# Side-chain swaps in a nanobody against a bacterial HEPN domain-containing protein

Target, a bacterial HEPN domain-containing protein: MKPEQKSLIDYRRYRSEDCLKEAELLIQHNHFNAAVNRLYYACFYIVSALLLSEDMYSAKHSGIISLFNRHWVRHQRVDKSLGRFYKEIFSYRQKGDYDDLVYFEREQAELLYQEATAFVNILKSKLP

Starting nanobody (both chains are numbered sequentially): QVQLVESGGGLVQAGGSLRLSCAVSGRTDDLYTIGWFRQAPGKEREFVAGITVAFGVTYVADSAKGRFTISRDNAKNSVYLQMDSLKPEDTALYYCAAAESFNVLRYRSYDAYDYWGQGTQVTVSS

Predicted starting complex, target first:
């Protein structure tokens, strides 16, 4: 793995961790929809880092989901529930962007925070 | 294709403890969450506690916080509800339930769950 690719993988891992910290702060300040958005990006960045470690990328968020499902979930390199969680939190990003009737509550944001933290930690352990 | 069988219900004095078990069989790889609901006579089913299969994240209703604990034993394919400091208002038929999809907006709603057990009765006397 080239030094510049390693640096980009490390940057995406850092961004994932930082997004988790941002989400926690947003929850503490009652900004639950914003927190869920940060949780999506925490998942997106760590998946992107994982795919880049195998020379895969996509300019589209849906492409990242498709590559992750095909190369990691279908090959049982991670549990199926990781693929399901990533799709679910991606859908909450879409709803929050386009559907004014979706409002997350504290308990919902906290549950998603715990799930996203576990998701990120599992995938971090898979980085070279 | 998923079967859920509850056990551990019974009669207990107020302040006592019970441990409910849910034996999970069939295609458990497709499950995302397993939880407990309860139904008192004349009332709707209400969420008690749940646990996610892959991550082991637990979530507990406010009425049960600090008294009830949910856990999972993957080797036995079983989920447990430890109920401490029981009150007469905990008297209900307790159901194990499972869902293939996680829905954080509806996790308290019984219609978000795909599979159900037969229920086990818990009766708490004064």
């Amino acid at each position: 793995m080239k030094p510049e690719q390693k640096s980009l993988i490390d940057y995406r891992r850092y961004r994932s961790e930082d997004c988790l910290k941002e989400a926690e702060l947003l929850i503490q300040h009652n900004h639950f929809n914003a927190a869920v958005n940060r949780l999506y990006y925490a998942c997106f960045y760590i998946v992107s880092a994982l795919l880049l470690s195998e020379d895969m990328y996509s300019a589209k968020h849906s492409g990242i989901i498709s590559l992750f499902n095909r190369h990691w979930v279908r090959h049982q390199r991670v549990d199926k529930s990781l693929g399901r969680f990533y799709k679910e939190i991606f859908s909450y990003r879409q709803k929050g962007d386009y559907d004014d009737l979706v409002y997350f509550e504290r308990e919902q944001a906290e549950l998603l925070y715990q799930e996203a933290t576990a998701f990120v930690n599992i995938l971090k352990s898979k980085l070279p | 294709q998923v079967q859920l069988v509850e056990s551990g219900g019974g009669l207990v004095q107020a302040g006592g403890s019970l441990r409910l078990s849910c034996a999970v069989s069939g295609r458990t790889d497709d499950l995302y969450t397993i939880g407990w609901f309860r139904q008192a006579p004349g009332k709707e089913r209400e969420f008690v506690a749940g646990i996610t299969v892959a991550f082991g994240v637990t979530y507990v209703a406010d009425s049960a916080k600090g008294r009830f604990t949910i856990s999972r034993d993957n080797a036995k394919n079983s989920v447990y509800l430890q109920m401490d400091s029981l009150k007469p208002e905990d008297t209900a038929l307790y159901y194990c339930a499972a869902a293939e999809s996680f829905n954080v907006l509806r996790y308290r709603s019984y219609d978000a769950y795909d599979y159900w057990g037969q229920g086990t009765q818990v009766t708490v006397s004064s």

Every structure here is computed, and every binding outcome is inferred from those models rather than measured.

## Round 1: Y32N and F55S

What do Y32N and F55S do to affinity? They sharply reduce predicted affinity, so the starting design stays.

The binder's Tyr32, in CDR1, lies against the target's Ser81, Arg84 and Phe85 and hydrogen-bonds to Glu115. Its Phe55, in CDR2, covers the target's Leu82, Phe85, Glu115, Ala118, Phe119 and Ile122. With both rings replaced by small polar groups, the model cannot place the binder reliably, perhaps because so much nonpolar contact is gone.

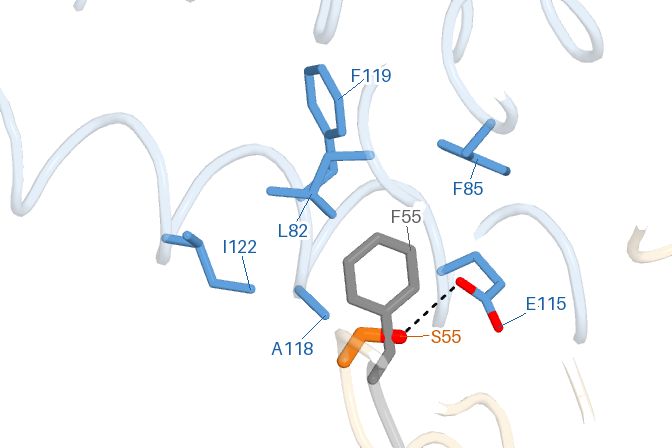
F55S beside the target's Leu82, Phe85, Phe119 and Ile122, with the old side chain gray, the new one orange and target residues blue. Dashes in these pictures mark polar contacts in a single prediction; a bond that most other predictions lack is treated as absent in the text.

## Round 2: A54I and Y107L

Do A54I and Y107L leave the target more firmly bound? Yes, the prediction is firmer binding, and both carry forward.

In CDR2, isoleucine rests against the target's Asp79 and Ser81, which alanine only grazed. In CDR3, Leu107 gives up tyrosine's hydrogen bond to the target's Glu107 and most of its contact with Leu111. However, the binder's Val57 now reaches Leu111, and its Phe102 reaches Phe85 and Leu112, suggesting a closer nonpolar fit.

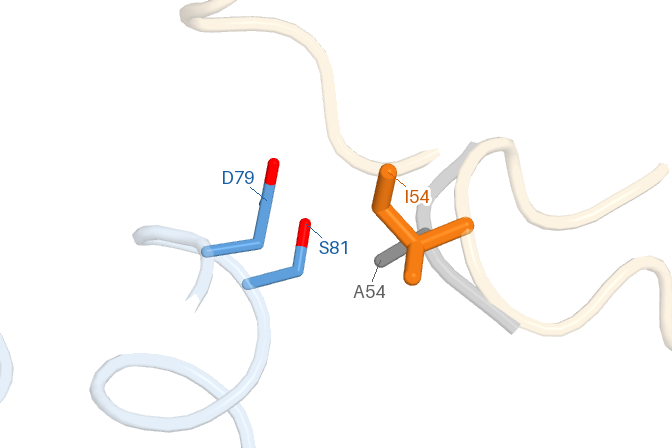
A54I near the target's Asp79 and Ser81.

## Round 3: T33S and N103D

Do T33S and N103D improve binding, or are they a liability? Neither: the pair is predicted to be neutral and is not kept.

Binder position 33, in CDR1, stays clear of the target either way. In CDR3, Asp103 loses asparagine's hydrogen bond to the target's Tyr92, while the binder's Phe102 gains contact with that ring, which may compensate.

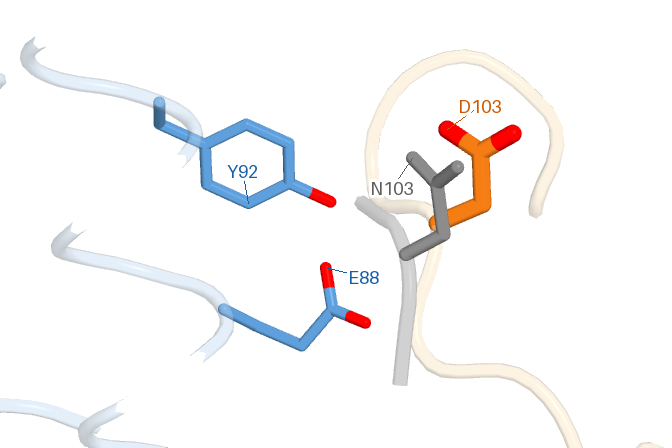
N103D near the target's Glu88 and Tyr92.

## Round 4: N103D and Y110E

Would N103D with Y110E strengthen, weaken or preserve binding? The pair preserves predicted binding, and the best design so far stands.

The binder's Asp103 again loses the bond to Tyr92, and now sits near the target's similarly charged Glu88 at little apparent cost. Position 110, in CDR3, makes no lasting contact as tyrosine or glutamate.

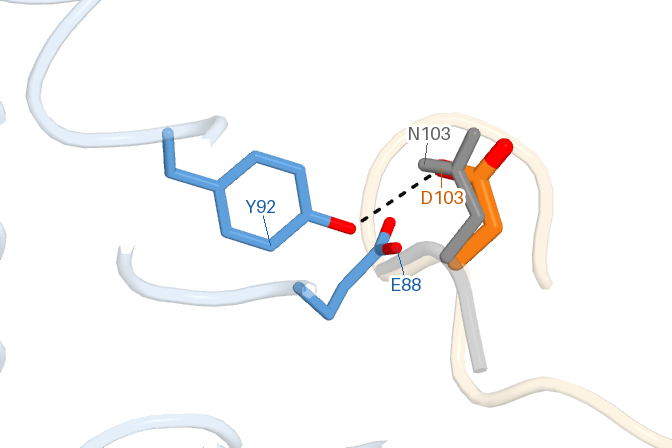
N103D with the target's Glu88 and Tyr92.

## Round 5: T33A and I54A

How do T33A and I54A affect recognition of the target? Modelled recognition looks essentially the same, and neither is kept.

The binder's Ala33 remains off the interface. Ala54 loses isoleucine's contact with the target's Asp79 and only brushes Ser81, while the binder's Asp29 gains a salt bridge to Lys80. Undoing A54I costs so little here that Y107L may have mattered more in round 2.

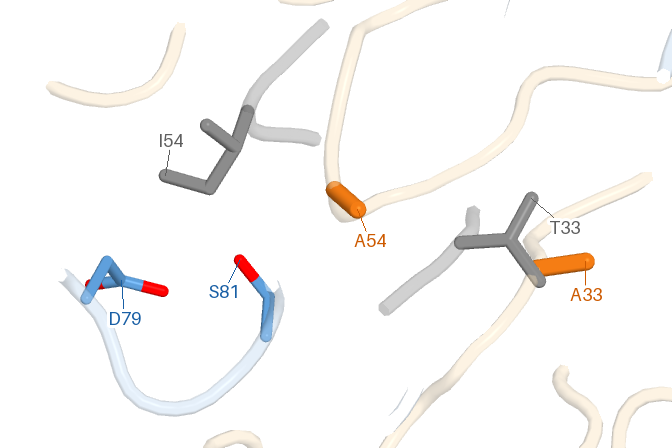
I54A and T33A, with the target's Asp79 and Ser81.

## Round 6: I54F and N103T

Should I54F with N103T count as a gain-of-binding variant? No, it is predicted to lose binding and is set aside.

The binder's Phe54 extends beyond the target's Asp79 and Ser81 to Leu82 and Ile122, but neighbouring Phe55 loses Ile122, so the rings may compete for space. Thr103 also lacks asparagine's hydrogen bond to the target's Tyr92.

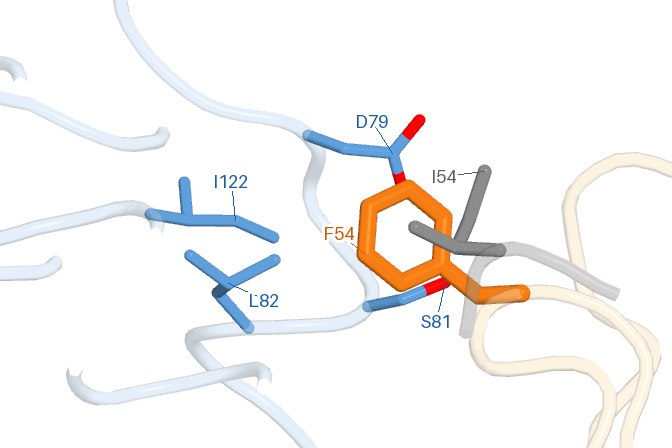
I54F beside the target's Asp79, Ser81, Leu82 and Ile122.

## Round 7: Y32W and R108H

What happens to affinity with Y32W and R108H? Predicted affinity rises, and both join the best design so far.

The binder's Trp32 only skims the target's Arg84, giving up tyrosine's other contacts. In CDR3, His108 replaces arginine's salt bridge to the target's Glu107 with a hydrogen bond and close contact. The binder's Phe102 also gains Tyr92, and its Val104 adds a backbone hydrogen bond to Gln108. Better seating of CDR3 could explain the gain, though neither swap is tested alone.

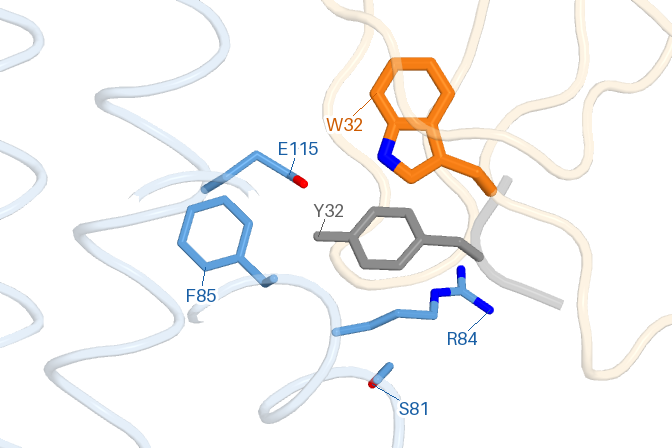
Y32W with the target's Ser81, Arg84, Phe85 and Glu115.

## Round 8: D29L and V104F

Is the target held more firmly with D29L and V104F? No, far less firmly in the prediction, so both are dropped.

Binder position 29, in CDR1, hardly meets the target's Lys80 and Arg84 either way. The binder's Val104, in CDR3, nestles among the target's Tyr92, Phe104, Gln108 and Leu112. Phenylalanine keeps the backbone hydrogen bonds but lies against Phe85, Leu111, Leu112 and Glu115, and the binder's Phe102 loses Leu112. The ring may be too large for valine's niche, although removing a negative charge near Lys80 could also matter.

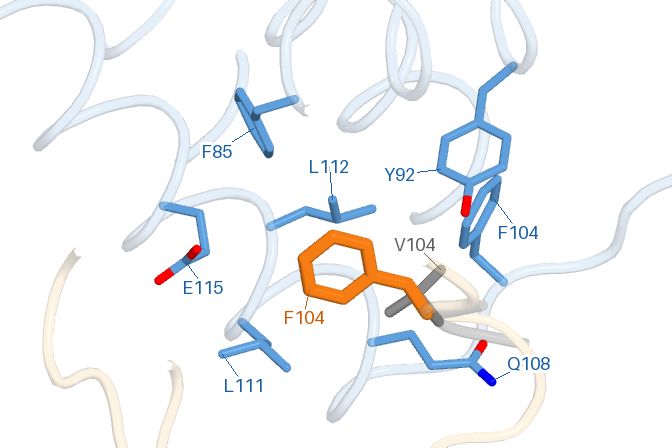
V104F among the target's Phe85, Tyr92, Phe104, Leu111 and Leu112.

## Round 9: F55S and L105Y

Are F55S and L105Y a help or a liability? They are a large predicted liability, and neither is kept.

The binder's Ser55 hydrogen-bonds to the target's Glu115 but abandons Leu82, Ala118, Phe119 and Ile122, probably a poor exchange. In CDR3, Tyr105 keeps leucine's contact with the target's Phe104 and trades Val102 for Tyr92 and Gln108, while the binder's Val104 loses its backbone bond to Gln108.

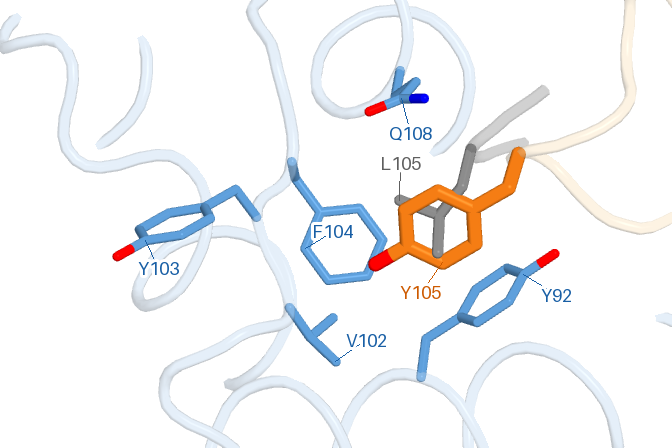
L105Y near the target's Tyr92, Val102, Phe104 and Gln108.

## Round 10: V57H and F102Y

What is the best estimate for binding with V57H and F102Y? It is preserved in the model, and the best design so far is unchanged.

In CDR2, His57 loses valine's contact with the target's Leu111 but hydrogen-bonds to Glu115. In CDR3, Tyr102 keeps the target's Glu88 and Tyr92 but releases Phe85 and Leu112. The new polar bond may offset the lost nonpolar contact.

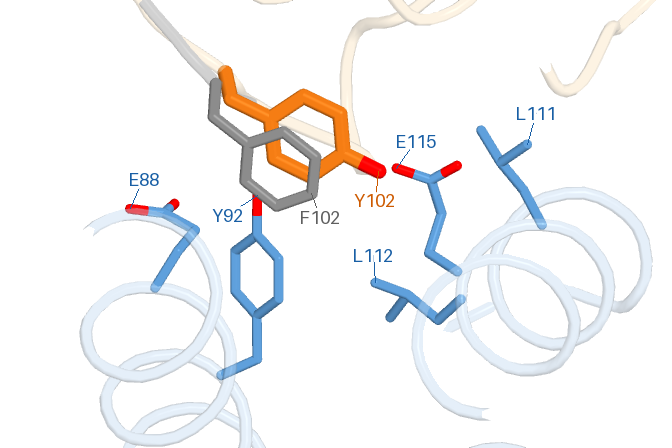
F102Y with the target's Glu88, Tyr92 and Leu112.

## Round 11: L31Y and Y59W

What effect do L31Y and Y59W have on recognition? Predicted recognition suffers badly, so both are discarded.

In CDR1, Tyr31 loses leucine's faint contact with the target's Arg84. In CDR2, Trp59 leans on the target's Leu111 as tyrosine did. The binder's Asp30 loses its backbone bond to Arg84 and its Phe55 loses Phe119, but its Asp29 gains a salt bridge to Lys80. These mixed shifts do not clearly explain so large a drop.

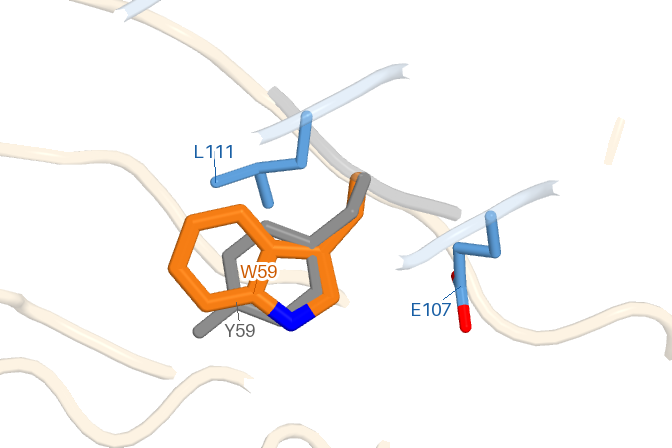
Y59W beside the target's Glu107 and Leu111.

## Round 12: W32R and A99M

Do W32R and A99M make a gain-of-binding variant? Yes, it is predicted to gain binding, and both carry forward.

Where tryptophan hardly engaged, the binder's Arg32 forms salt bridges with the target's Glu88 and Glu115. Its long, positive side chain suits these acids on two helices. The binder's Asp30 also regains a salt bridge to Arg84. Position 99, in CDR3, stays off the target, so arginine is the likelier cause, though methionine might help shape the loop.

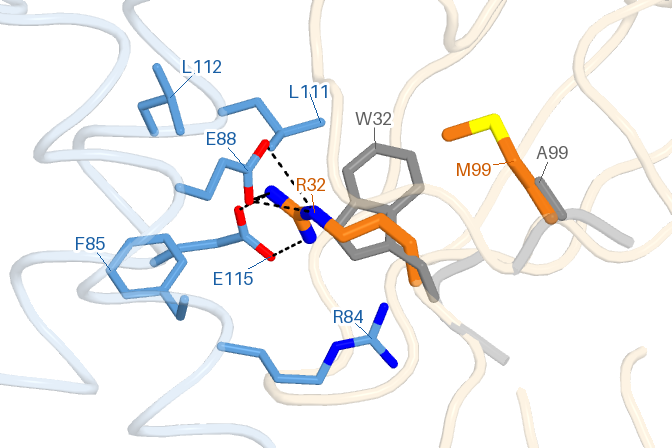
W32R and A99M, with the target's Arg84, Phe85, Glu88 and Glu115.

## Round 13: D29V and F55Y

How does affinity respond to D29V and F55Y? Predicted affinity falls steeply, and the pair is not kept.

The binder's Val29 loosens aspartate's contact with the target's Lys80. Tyr55 retains the target's Glu115, Ala118 and Ile122 but loses Leu82, Phe85 and Phe119. Its added hydroxyl plausibly fits poorly in this hydrophobic patch.

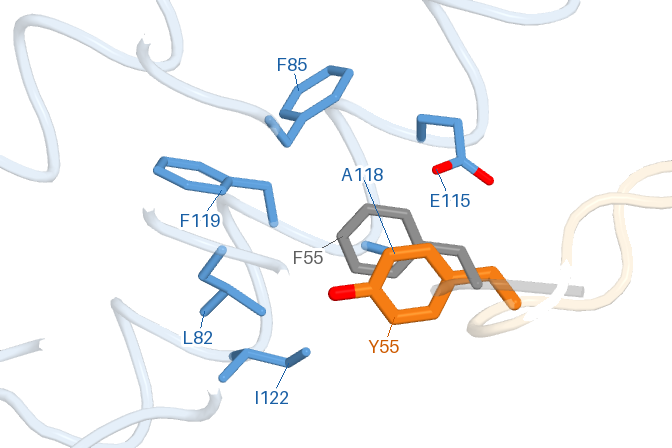
F55Y beside the target's Leu82, Phe85, Ala118, Phe119 and Ile122.

## Round 14: R32H and L105E

Do R32H and L105E bind the target more firmly than the best design so far? No, modelled binding is much weaker, and both are dropped.

Shorter and mostly uncharged, the binder's His32 touches the target's Arg84 and hydrogen-bonds to Glu88, but forms neither salt bridge. Glu105 loses leucine's contact with the target's Phe104, a ring better suited to a nonpolar partner. Either loss could be responsible.

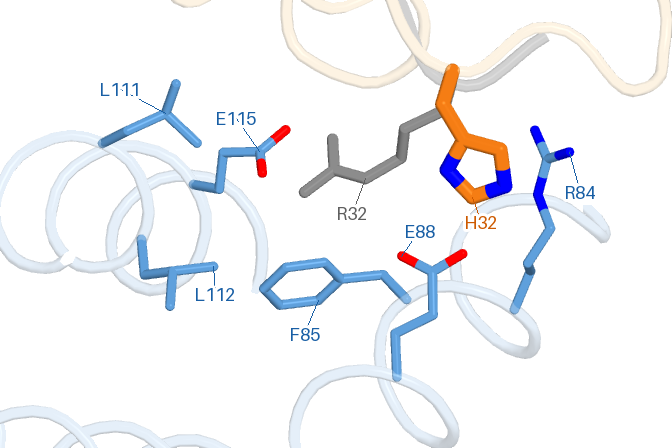
R32H with the target's Arg84, Glu88 and Glu115.

## Round 15: F55V and N103H

Do F55V and N103H aid binding or hinder it? They are predicted to hinder it greatly, so neither stays.

The binder's Val55 is hydrophobic but short, reaching only Glu115 and Ala118 of phenylalanine's target partners. Position 103 is marginal before and after, with histidine just grazing the target's Tyr92. The uncovered hydrophobic patch is the likelier explanation.

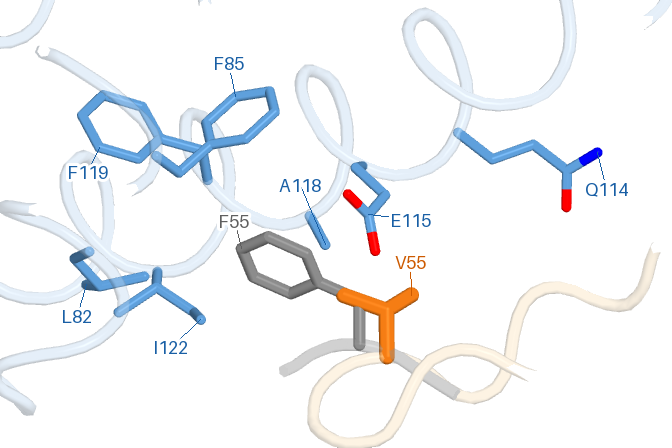
F55V near the target's Leu82, Phe85, Glu115, Ala118, Phe119 and Ile122.

## Round 16: N103D and H108E

Should N103D and H108E strengthen, weaken or preserve binding? They weaken predicted binding and are not kept.

The binder's Asp103 remains peripheral, near the target's Tyr92. Glu108 loses histidine's hydrogen bond and contact with the target's Glu107, as might be expected between two acids. Since N103D appeared in two neutral pairs, suspicion falls on H108E.

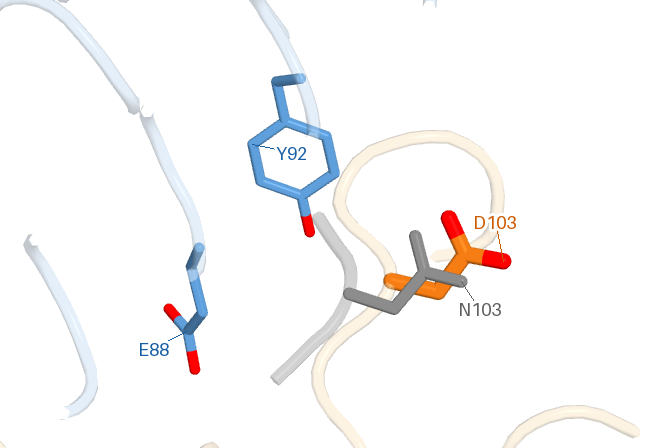
N103D alongside the target's Glu88 and Tyr92.

## What does this target want from a binder?

The best design overall comes from round 12 and differs from the start by Y32R, A54I, A99M, Y107L and R108H. It is predicted to bind far better, with a confidently modelled interface.

Final sequence: QVQLVESGGGLVQAGGSLRLSCAVSGRTDDLRTIGWFRQAPGKEREFVAGITVIFGVTYVADSAKGRFTISRDNAKNSVYLQMDSLKPEDTALYYCAAMESFNVLRLHSYDAYDYWGQGTQVTVSS

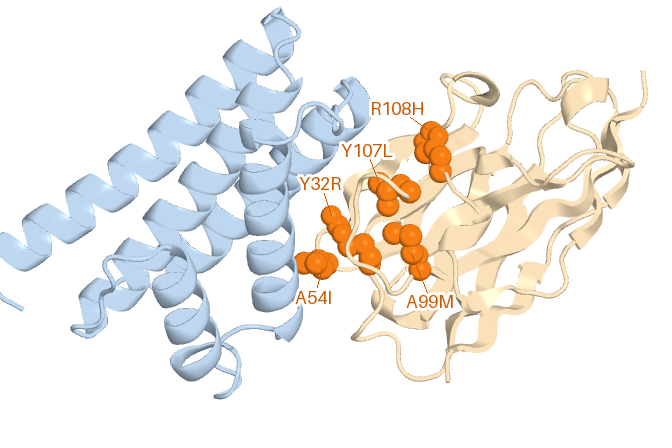
The final complex, with the target pale blue, the binder pale orange and side chains that differ from the start as orange spheres.

Swaps always came in pairs, so individual preferences are inferences. The predictions most consistently favor phenylalanine at binder position 55, covering the target's Leu82, Phe85, Ala118, Phe119 and Ile122. They also favor a compact Val104 and nonpolar Leu105 against the target's Phe104, with valine's backbone bonding to Glu88 and Tyr92. The binder's Val57 and Tyr59 cover Leu111, and its Phe102 meets Arg84, Phe85 and Glu88.

Around these contacts, the models favor complementary polar groups: the binder's Asp30 against Lys80 and Arg84, its Arg32 between Glu88 and Glu115, and a hydrogen-bonding partner such as His108 for Glu107. Binder positions 33 and 110 appear tolerant, as does 103 to aspartate.

The predictions argue against smaller or more polar side chains at binder position 55, bulky rings at 54 or 104, and acids at 105 or 108. They also counsel caution with nonpolar replacements for Asp29 and with enlarging positions 31 and 59 together.